Q: The target is a bacterial O-methyltransferase. What is the site like?

A: It spans several helices, a strand and neighboring loops, mixing aromatic side chains, exposed backbone and arginines. All structures and binding outcomes here are computational estimates, not measurements.

Q: The target sequence is: MTQLTSGNAVIYELAAANENMTDIDRLSNLYWALLSVLRGGVPGAVVELGCNAGLTSVFFGMVIATEDPARELHLFDSFEGLPKPSAFDAYLKEGDCRTSIDAVHESFAHWGVPLPDIHPGWFEDTLPSQLPSQVAFAYLDGDFYNSILVSLQHVWPQLATGGSILIDDYCDSERNPRAWDGLPGVKKACDDYFGPLGVTGRVLVGSGDLAFIEYRKS

The starting minibinder, 87 residues long, is: SLSEELQKLIEEYEALGTLASRYAAASIRVMLYQYDYYKDELPELDKIVDDFIEEMKKALGAELEKLHKIIDKYILKAMDVIKKAQQ

Structure prediction before any mutation:
């Protein structure tokens, strides 16, 4: 493909190659939400909290390079795997999902996408001083209660009007009976943070087991 | 309403159960979310969404490549309206 008309070209290739409907649901929702923010002129950086092997990060970089090349992309990850789980967490354990800065660099180089700003360390250590002062779009993929809670505590106050936060692994079986339910700490953290603020999110339904929620700042 | 027509179309594509139809359903659902967000502000989206619905109804059961082409065409049209409104 000599012309990237949209992130749908990438999503189409994934659909054609490996029948991974969960990734198709994720990338489709992330693409449209990010594009809406960029085309809507929402000020601020694009941030990802929990970037693992960097595939989603590279996808964000590709969209930015095409749609708004001056837009900053920032990645936050411990590069030590998951922290100790709380009593609200399940399925995964301390140290799971470990990746490396080198793996992220290799992913970006492979796709020819400009490197983002990478912030290694635990969220409680990096977010206070290294999170951009204005955020247009955030993707939270921290898996555990405490990771999501601390992410929200720092990101929501810096989110621009019209900006969006998308959060993976939010299971609300009443609003989305298809949602994967393995990481219950995520919904608990979102509800604990947003409940007292009176902020409600939009549960995003997929054709598979997508478990996403979106919070828009109005 | 166009939002109700998009929801009905999503259900029709999901019922087919193929990879191509599930990809189409996911894309239509995303269009629904963006339409609902902008429709009161940008009424010119109505024509784009109405045409999209007609094209996707005609393409029900089509191969992935055809569905992708239709979806991409209407994504570009919708984004152009949004971009012009921000200028």
């Amino acid at each position: 493909m000599t012309q990237l008309t949209s992130g749908n070209a990438v999503i189409y290739e994934l659909a054609a190659a490996n029948e991974n409907m969960t990734d198709i649901d994720r990338l489709s929702n992330l693409y449209w939400a990010l594009l809406s923010v960029l085309r809507g002129g929402v000020p601020g950086a694009v941030v990802e909290l929990g970037c693992n092997a960097g595939l989603t990060s590279v996808f964000f970089g590709m969209v930015i390079a095409t749609e708004d090349p001056a837009r900053e992309l920032h990645l936050f990850d411990s590069f030590e795997g998951l922290p100790k789980p709380s009593a609200f967490d399940a399925y995964l354990k301390e140290g799971d999902c470990r990746t490396s800065i080198d793996a992220v660099h290799e992913s970006f180089a492979h796709w020819g996408v400009p490197l983002p700003d990478i912030h290694p360390g635990w969220f409680e250590d990096t977010l206070p001083s290294q999170l951009p002062s204005q955020v247009a779009f955030a993707y939270l993929d921290g898996d555990f209660y405490n990771s999501i809670l601390v992410s929200l505590q720092h990101v929501w106050p810096q989110l621009a009007t019209g900006g969006s936060i998308l959060i993976d692994d939010y299971c609300d079986s009443e609003r989305n009976p298809r949602a994967w339910d393995g990481l219950p700490g995520v919904k608990k953290a979102c509800d604990d943070y947003f409940g007292p603020l009176g902020v409600t999110g939009r549960v995003l339904v997929g054709s598979g087991d997508l478990a996403f929620i979106e919070y828009r700042k109005s | 309403s166009l939002s109700e027509e998009l929801q009905k179309l999503i259900e029709e594509y999901e019922a087919l159960g193929t990879l191509a139809s599930r990809y189409a359903a996911a894309s239509i659902r995303v269009m629904l979310y963006q339409y609902d967000y902008y429709k009161d502000e940008l009424p010119e989206l109505d024509k784009i969404v109405d045409d999209f619905i007609e094209e996707m109804k005609k393409a029900l059961g089509a191969e992935l490549e055809k569905l992708h082409k239709i979806i991409d065409k209407y994504i570009l049209k919708a984004m152009d309206v949004i971009k012009k409104a921000q200028q």

How do they meet?

A: Mainly through binder helices 2 and 4. Each trial mutates the parent, meaning the best binder so far, and is compared with it.

Q: What happens with Ala25His + Ile75Asn?

A: Predicted affinity is far lower, with no reliable binding pose. In the parent, Ala25 on helix 2 grazes target Ser207, and Ile75 on helix 4 rests against target Trp32. Crowding by histidine or lost hydrophobic packing could be responsible.

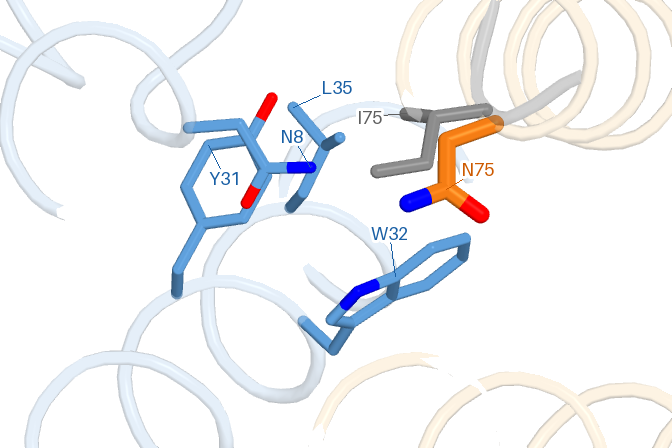
Ile75Asn on the parent's pose, old side chain gray and new orange, with target Asn8, Tyr31, Trp32 and Leu35 in blue. These views use one predicted model apiece and draw its polar contacts as dashes; the description keeps to bonds found in a majority of the models.

Q: And Ala26Met + Tyr33Ala, both on helix 2?

A: The calculation strongly disfavors the pair and cannot place the binder confidently. Methionine may not fit where Ala26 skims target Met21, Asp25 and Ser28, while removing Tyr33 takes a ring away from target Arg202 and Leu204. Either could matter.

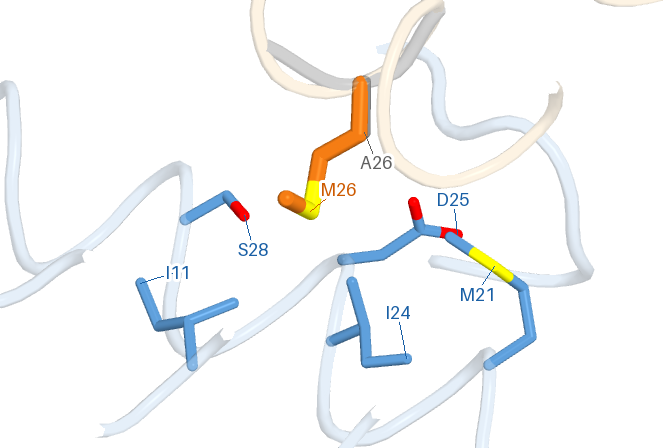
Ala26Met on the parent's pose, near target Met21, Asp25 and Ser28.

Q: What about Ala25Leu alone?

A: Predicted affinity falls steeply, again without a dependable pose. Both larger replacements for binder Ala25 appear in disfavored variants, suggesting little room at this position near target Ser207.

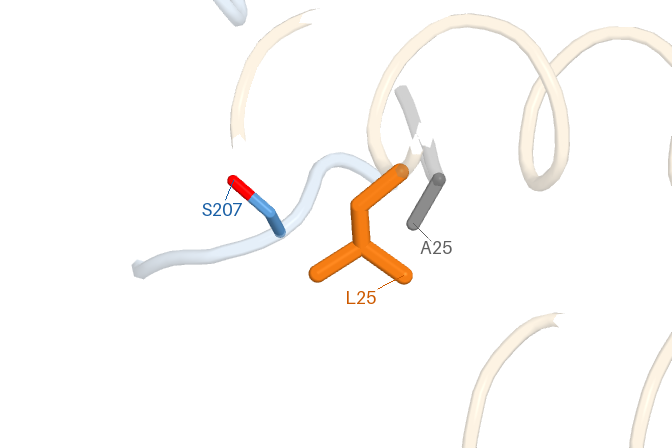
Ala25Leu beside target Ser207.

Q: How does Glu14Leu + Tyr37Gln fare?

A: It is heavily disfavored by the calculation, and its pose is uncertain. The parent's Glu14, on helix 1, forms a salt bridge with target Arg178 and a hydrogen bond with Ser207, which leucine's side chain cannot do. Binder Tyr37 also gives up the ring that meets target Arg216, so the cause is unresolved.

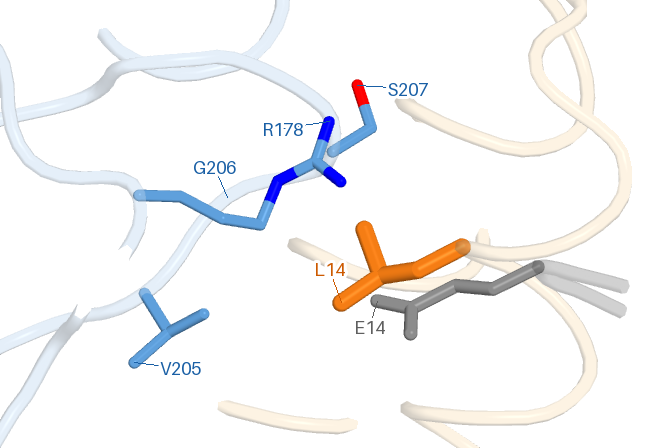
Glu14Leu with target Arg178, Val205 and Ser207.

Q: What does Lys83Ile do?

A: Predicted affinity is much higher, and this becomes the parent. On helix 4, lysine lies against target Arg39; isoleucine covers both Arg39 and Gly40, and binder Asp80 gains a salt bridge to that arginine. Removing a positive charge beside another, while keeping nonpolar contact, plausibly explains the gain.

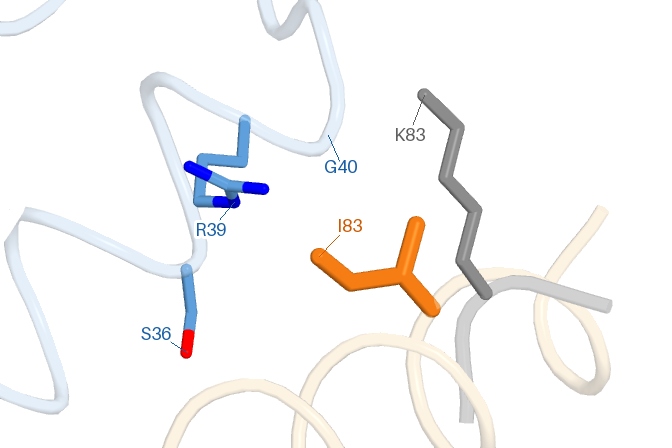
Lys83Ile with target Ser36, Arg39 and Gly40, the old binder overlaid on the new pose.

Q: And Val30Asn + Ala78Leu?

A: Predicted affinity is lower. Binder Val30 sits against target Ser28, Asn29 and Trp32. Asparagine adds hydrogen bonds to Ser28 and Asn29, but these may not repay the cost of stripping water from an amide. Binder position 78 only brushes the tryptophan before and after, though leucine could still contribute to the loss.

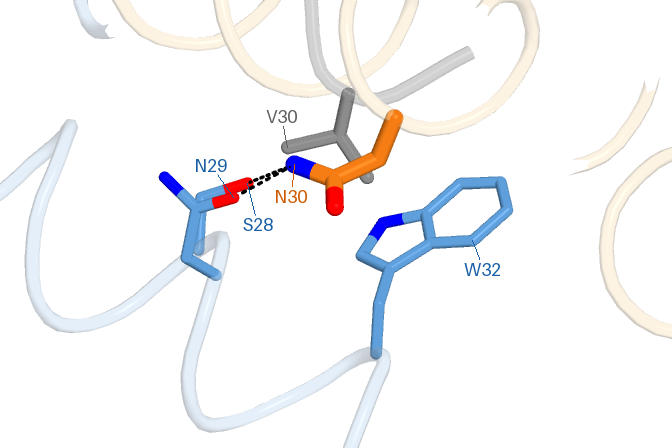
Val30Asn among target Ser28, Asn29 and Trp32.

Q: What comes of Leu64Lys, on helix 4?

A: Predicted affinity is about the same, so the parent stays. Lysine keeps leucine's contact with target Tyr12 and adds a salt bridge to Glu13, with no evident net benefit.

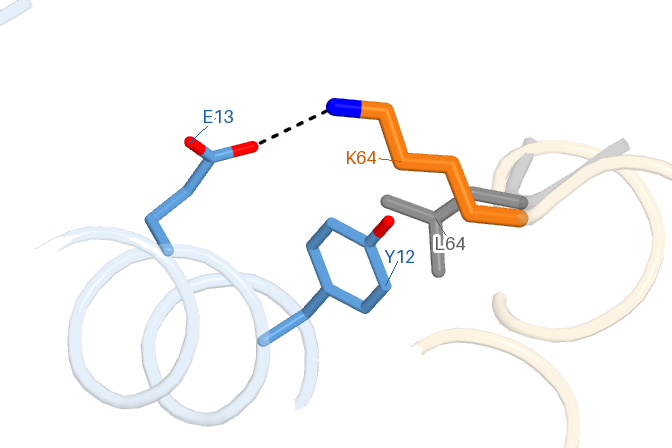
Leu64Lys with target Tyr12 and Glu13.

Q: And Leu64Met?

A: The calculation is again indifferent, and leucine remains. Methionine also leans on target Tyr12, suggesting that any of these side chains offers the ring enough hydrocarbon.

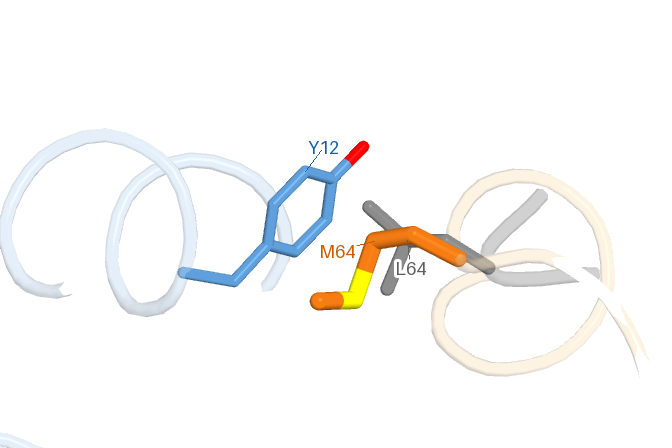
Leu64Met beside target Tyr12.

Q: How about Asp72Lys?

A: Predicted affinity is far lower. On helix 4, aspartate touches and hydrogen-bonds to target Ser6; lysine trades that for a salt bridge with target Glu67. A short hydrogen-bond acceptor seems better suited to the target's N-terminal segment.

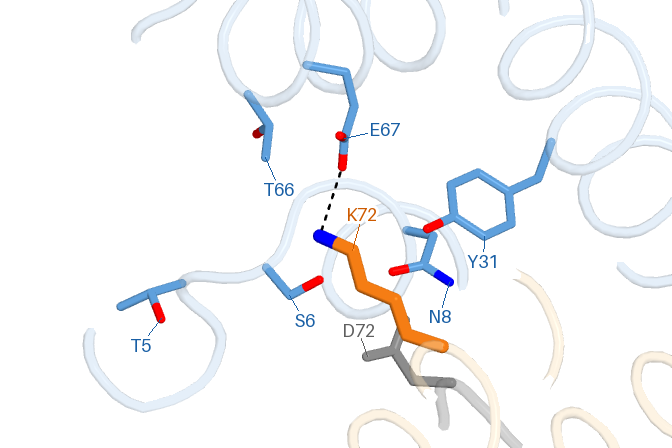
Asp72Lys with target Ser6, Asn8 and Glu67.

Q: What about Gln87Ile, at the binder's C-terminus?

A: Predicted affinity hardly moves, and glutamine is kept. It only grazes target Gly40, while isoleucine finds no lasting contact. Binder Asp80 loses its salt bridge to target Arg39, so that bridge appears dispensable here.

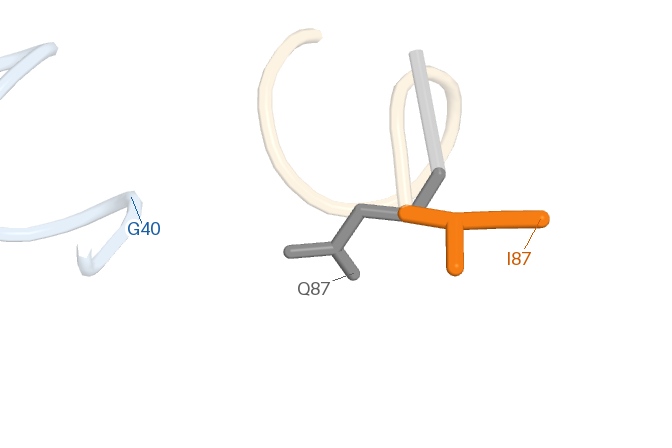
Gln87Ile near target Gly40.

Q: What happens with Tyr33Gln + Ile75Phe?

A: The calculation favors the pair, which joins Lys83Ile in the parent. Tyrosine contacts target Arg202 and Leu204; glutamine hydrogen-bonds to target Asn29 and the Val205 backbone, while its own backbone bonds to Arg202. Phenylalanine extends isoleucine's contact with target Trp32 to Tyr31, and binder Gln34 gains a hydrogen bond to target Arg202. The polar network, the aromatic packing or both may help.

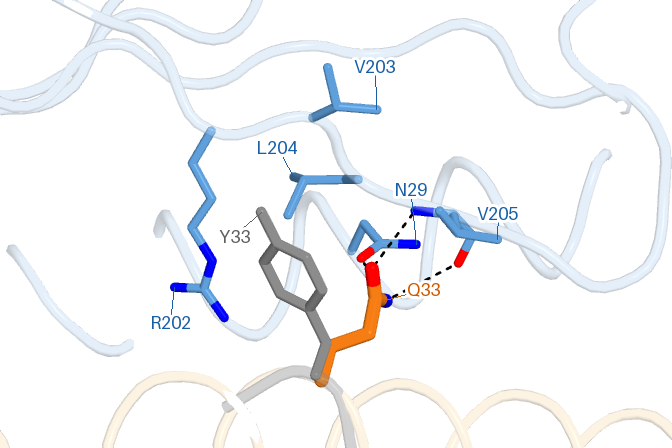
Tyr33Gln with target Asn29, Arg202 and Val205.

Q: And Gln34Lys, next door?

A: Predicted affinity drops. Lysine still touches target Trp32 and gains a salt bridge with Glu214, but replaces the hydrogen bond to Arg202 with a nearby like charge. Binder Gln33 also loses its backbone bond to that arginine. Repulsion and lost bonds probably outweigh the bridge.

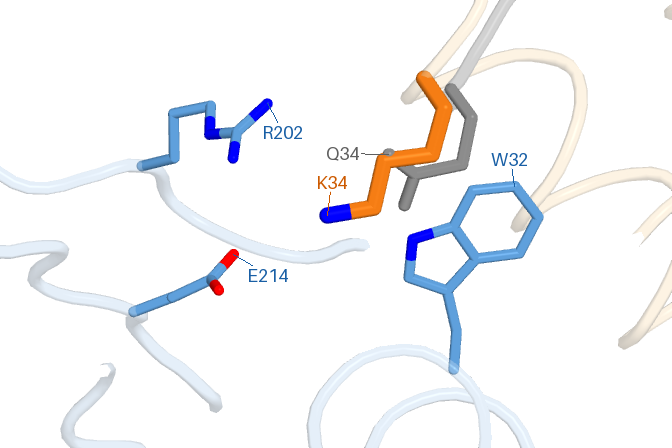
Gln34Lys with target Trp32, Arg202 and Glu214.

Q: How does Arg29Met fare?

A: It ties with the parent in predicted affinity and is not kept. On helix 2, methionine retains arginine's packing against target Val205 and Gly206. Relief of repulsion from target Arg178 may offset the lost hydrogen bond to Ser207.

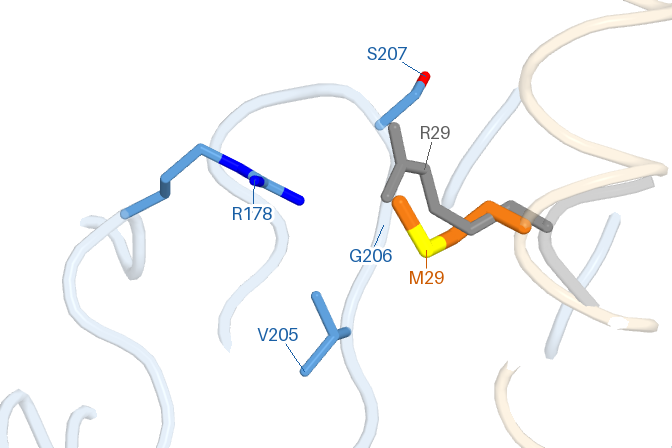
Arg29Met with target Arg178 and Val205 through Ser207.

Q: What does Tyr23Phe do?

A: Predicted affinity is essentially unchanged, so tyrosine stays. From helix 2 it contacts target Asn8, Ala9, Ile11 and Tyr12, whereas phenylalanine keeps Asn8 and Ile11. The hydroxyl apparently adds little.

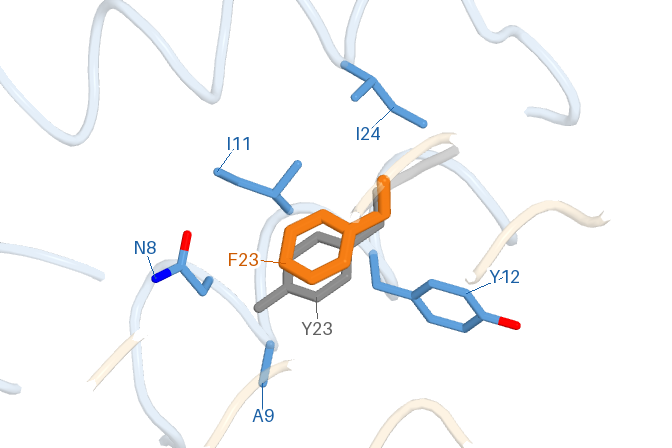
Tyr23Phe with target Asn8, Ala9, Ile11 and Tyr12.

Q: And Arg29Thr?

A: The calculation has no real preference, and the parent stands. Threonine loses the hydrogen bond to target Ser207 but still lies along Val205, Gly206 and Ser207, so neither length nor charge seems essential.

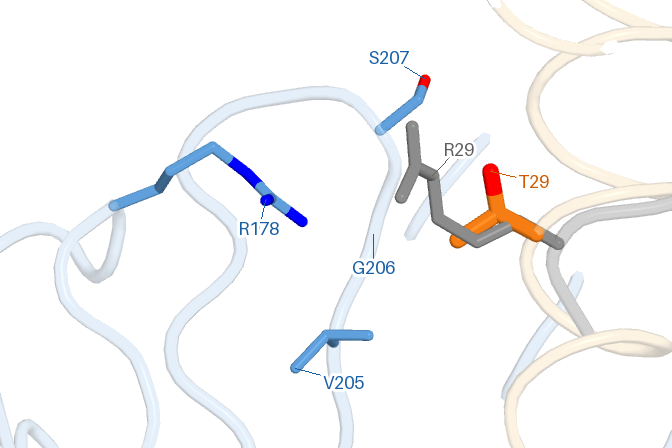
Arg29Thr with target Arg178 and Val205 through Ser207.

Q: What about Arg29Gln + Met79Phe?

A: Predicted affinity is much lower. Glutamine touches target Val205 and Gly206, as Met29 does. On helix 4, Phe79 keeps methionine's contacts with target Trp32, Leu35 and Ser36, but binder Phe75 loses target Tyr31, and binder Leu76 and Asp80 lose target Arg39. The rigid ring may disturb its neighbors, though it is not tested alone.

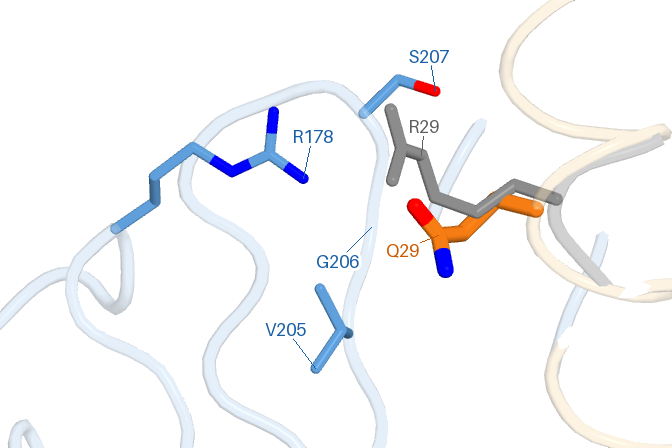
Arg29Gln with target Arg178 and Val205 through Ser207.

Q: How does Gln34Leu + Phe75Tyr compare?

A: The calculation strongly disfavors it. Leucine gives up glutamine's contact with target Trp32 and hydrogen bond to Arg202, while tyrosine keeps target Trp32 but loses Tyr31. Binder Gln33 also loses its bonds to target Asn29 and Arg202. Either mutation could drive the decline.

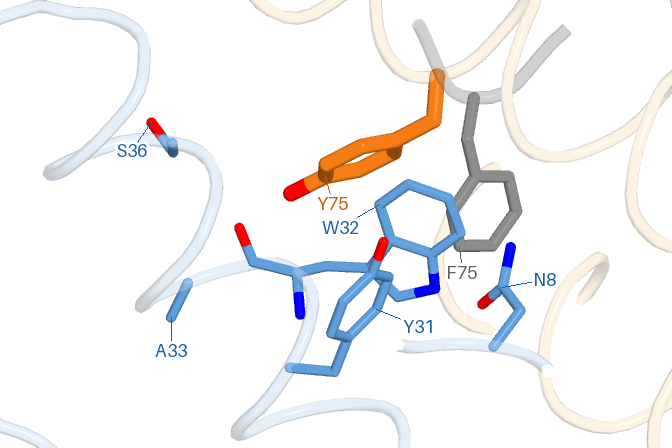
Phe75Tyr with target Tyr31, Trp32 and Ser36.

Q: And Met79Trp + Asp80Tyr?

A: Predicted affinity is far lower, and the pose shifts. Tryptophan abandons methionine's contacts with target Trp32 and Leu35, lying against Ser36, Gly40 and Val42. Tyrosine forfeits the salt bridge to target Arg39 without finding a stable partner, and binder Gln33 and Gln34 lose their bonds to target Arg202. Added bulk at either position may displace the binder.

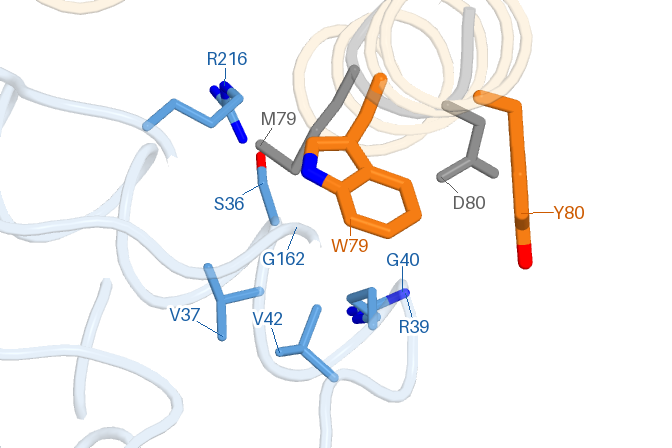
Met79Trp + Asp80Tyr with target Ser36, Arg39, Gly40 and Val42, the old binder overlaid on the new pose.

Q: Which design comes out best overall?

A: Tyr33Gln + Ile75Phe + Lys83Ile, with predicted affinity far above the start. Its sequence is: SLSEELQKLIEEYEALGTLASRYAAASIRVMLQQYDYYKDELPELDKIVDDFIEEMKKALGAELEKLHKIIDKYFLKAMDVIIKAQQ

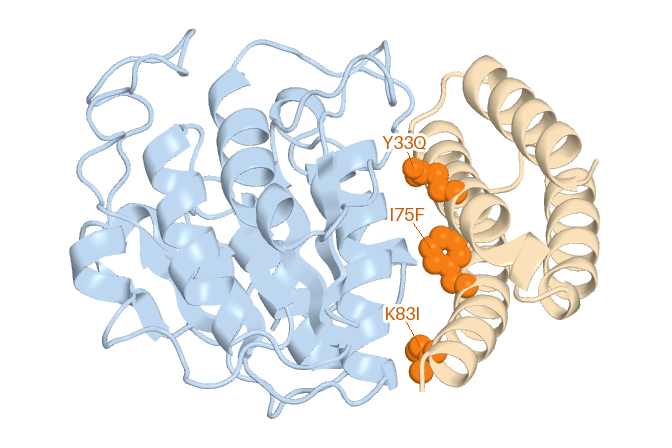
The final complex, target pale blue and binder pale orange, with side chains that differ from the start as orange spheres.

Q: What does this target want from a binder?

A: On helix 4, the predictions favor nonpolar side chains along the target stretch from Tyr31 to Gly40: Phe75, Met79 and, most clearly, Ile83 instead of lysine. They also favor keeping binder Asp72 beside the target's N-terminal segment.

On helix 2, they favor neutral hydrogen bonding from Gln33 and Gln34 to the patch formed by target Asn29, Arg202 and Val205, along with a small residue at binder position 25. Support for binder Glu14, Ala26, Val30, Gln33, Tyr37, Phe75 and Met79 comes only from paired mutations. Binder positions 23, 29, 64 and 87 tolerate the single replacements tried.

The predictions argue against lysine at binder positions 34, 72 and 83, bulk at 25 and probably aromatic rings at 79. A new salt bridge alone is no assurance of higher predicted affinity, especially when it costs existing hydrogen bonds.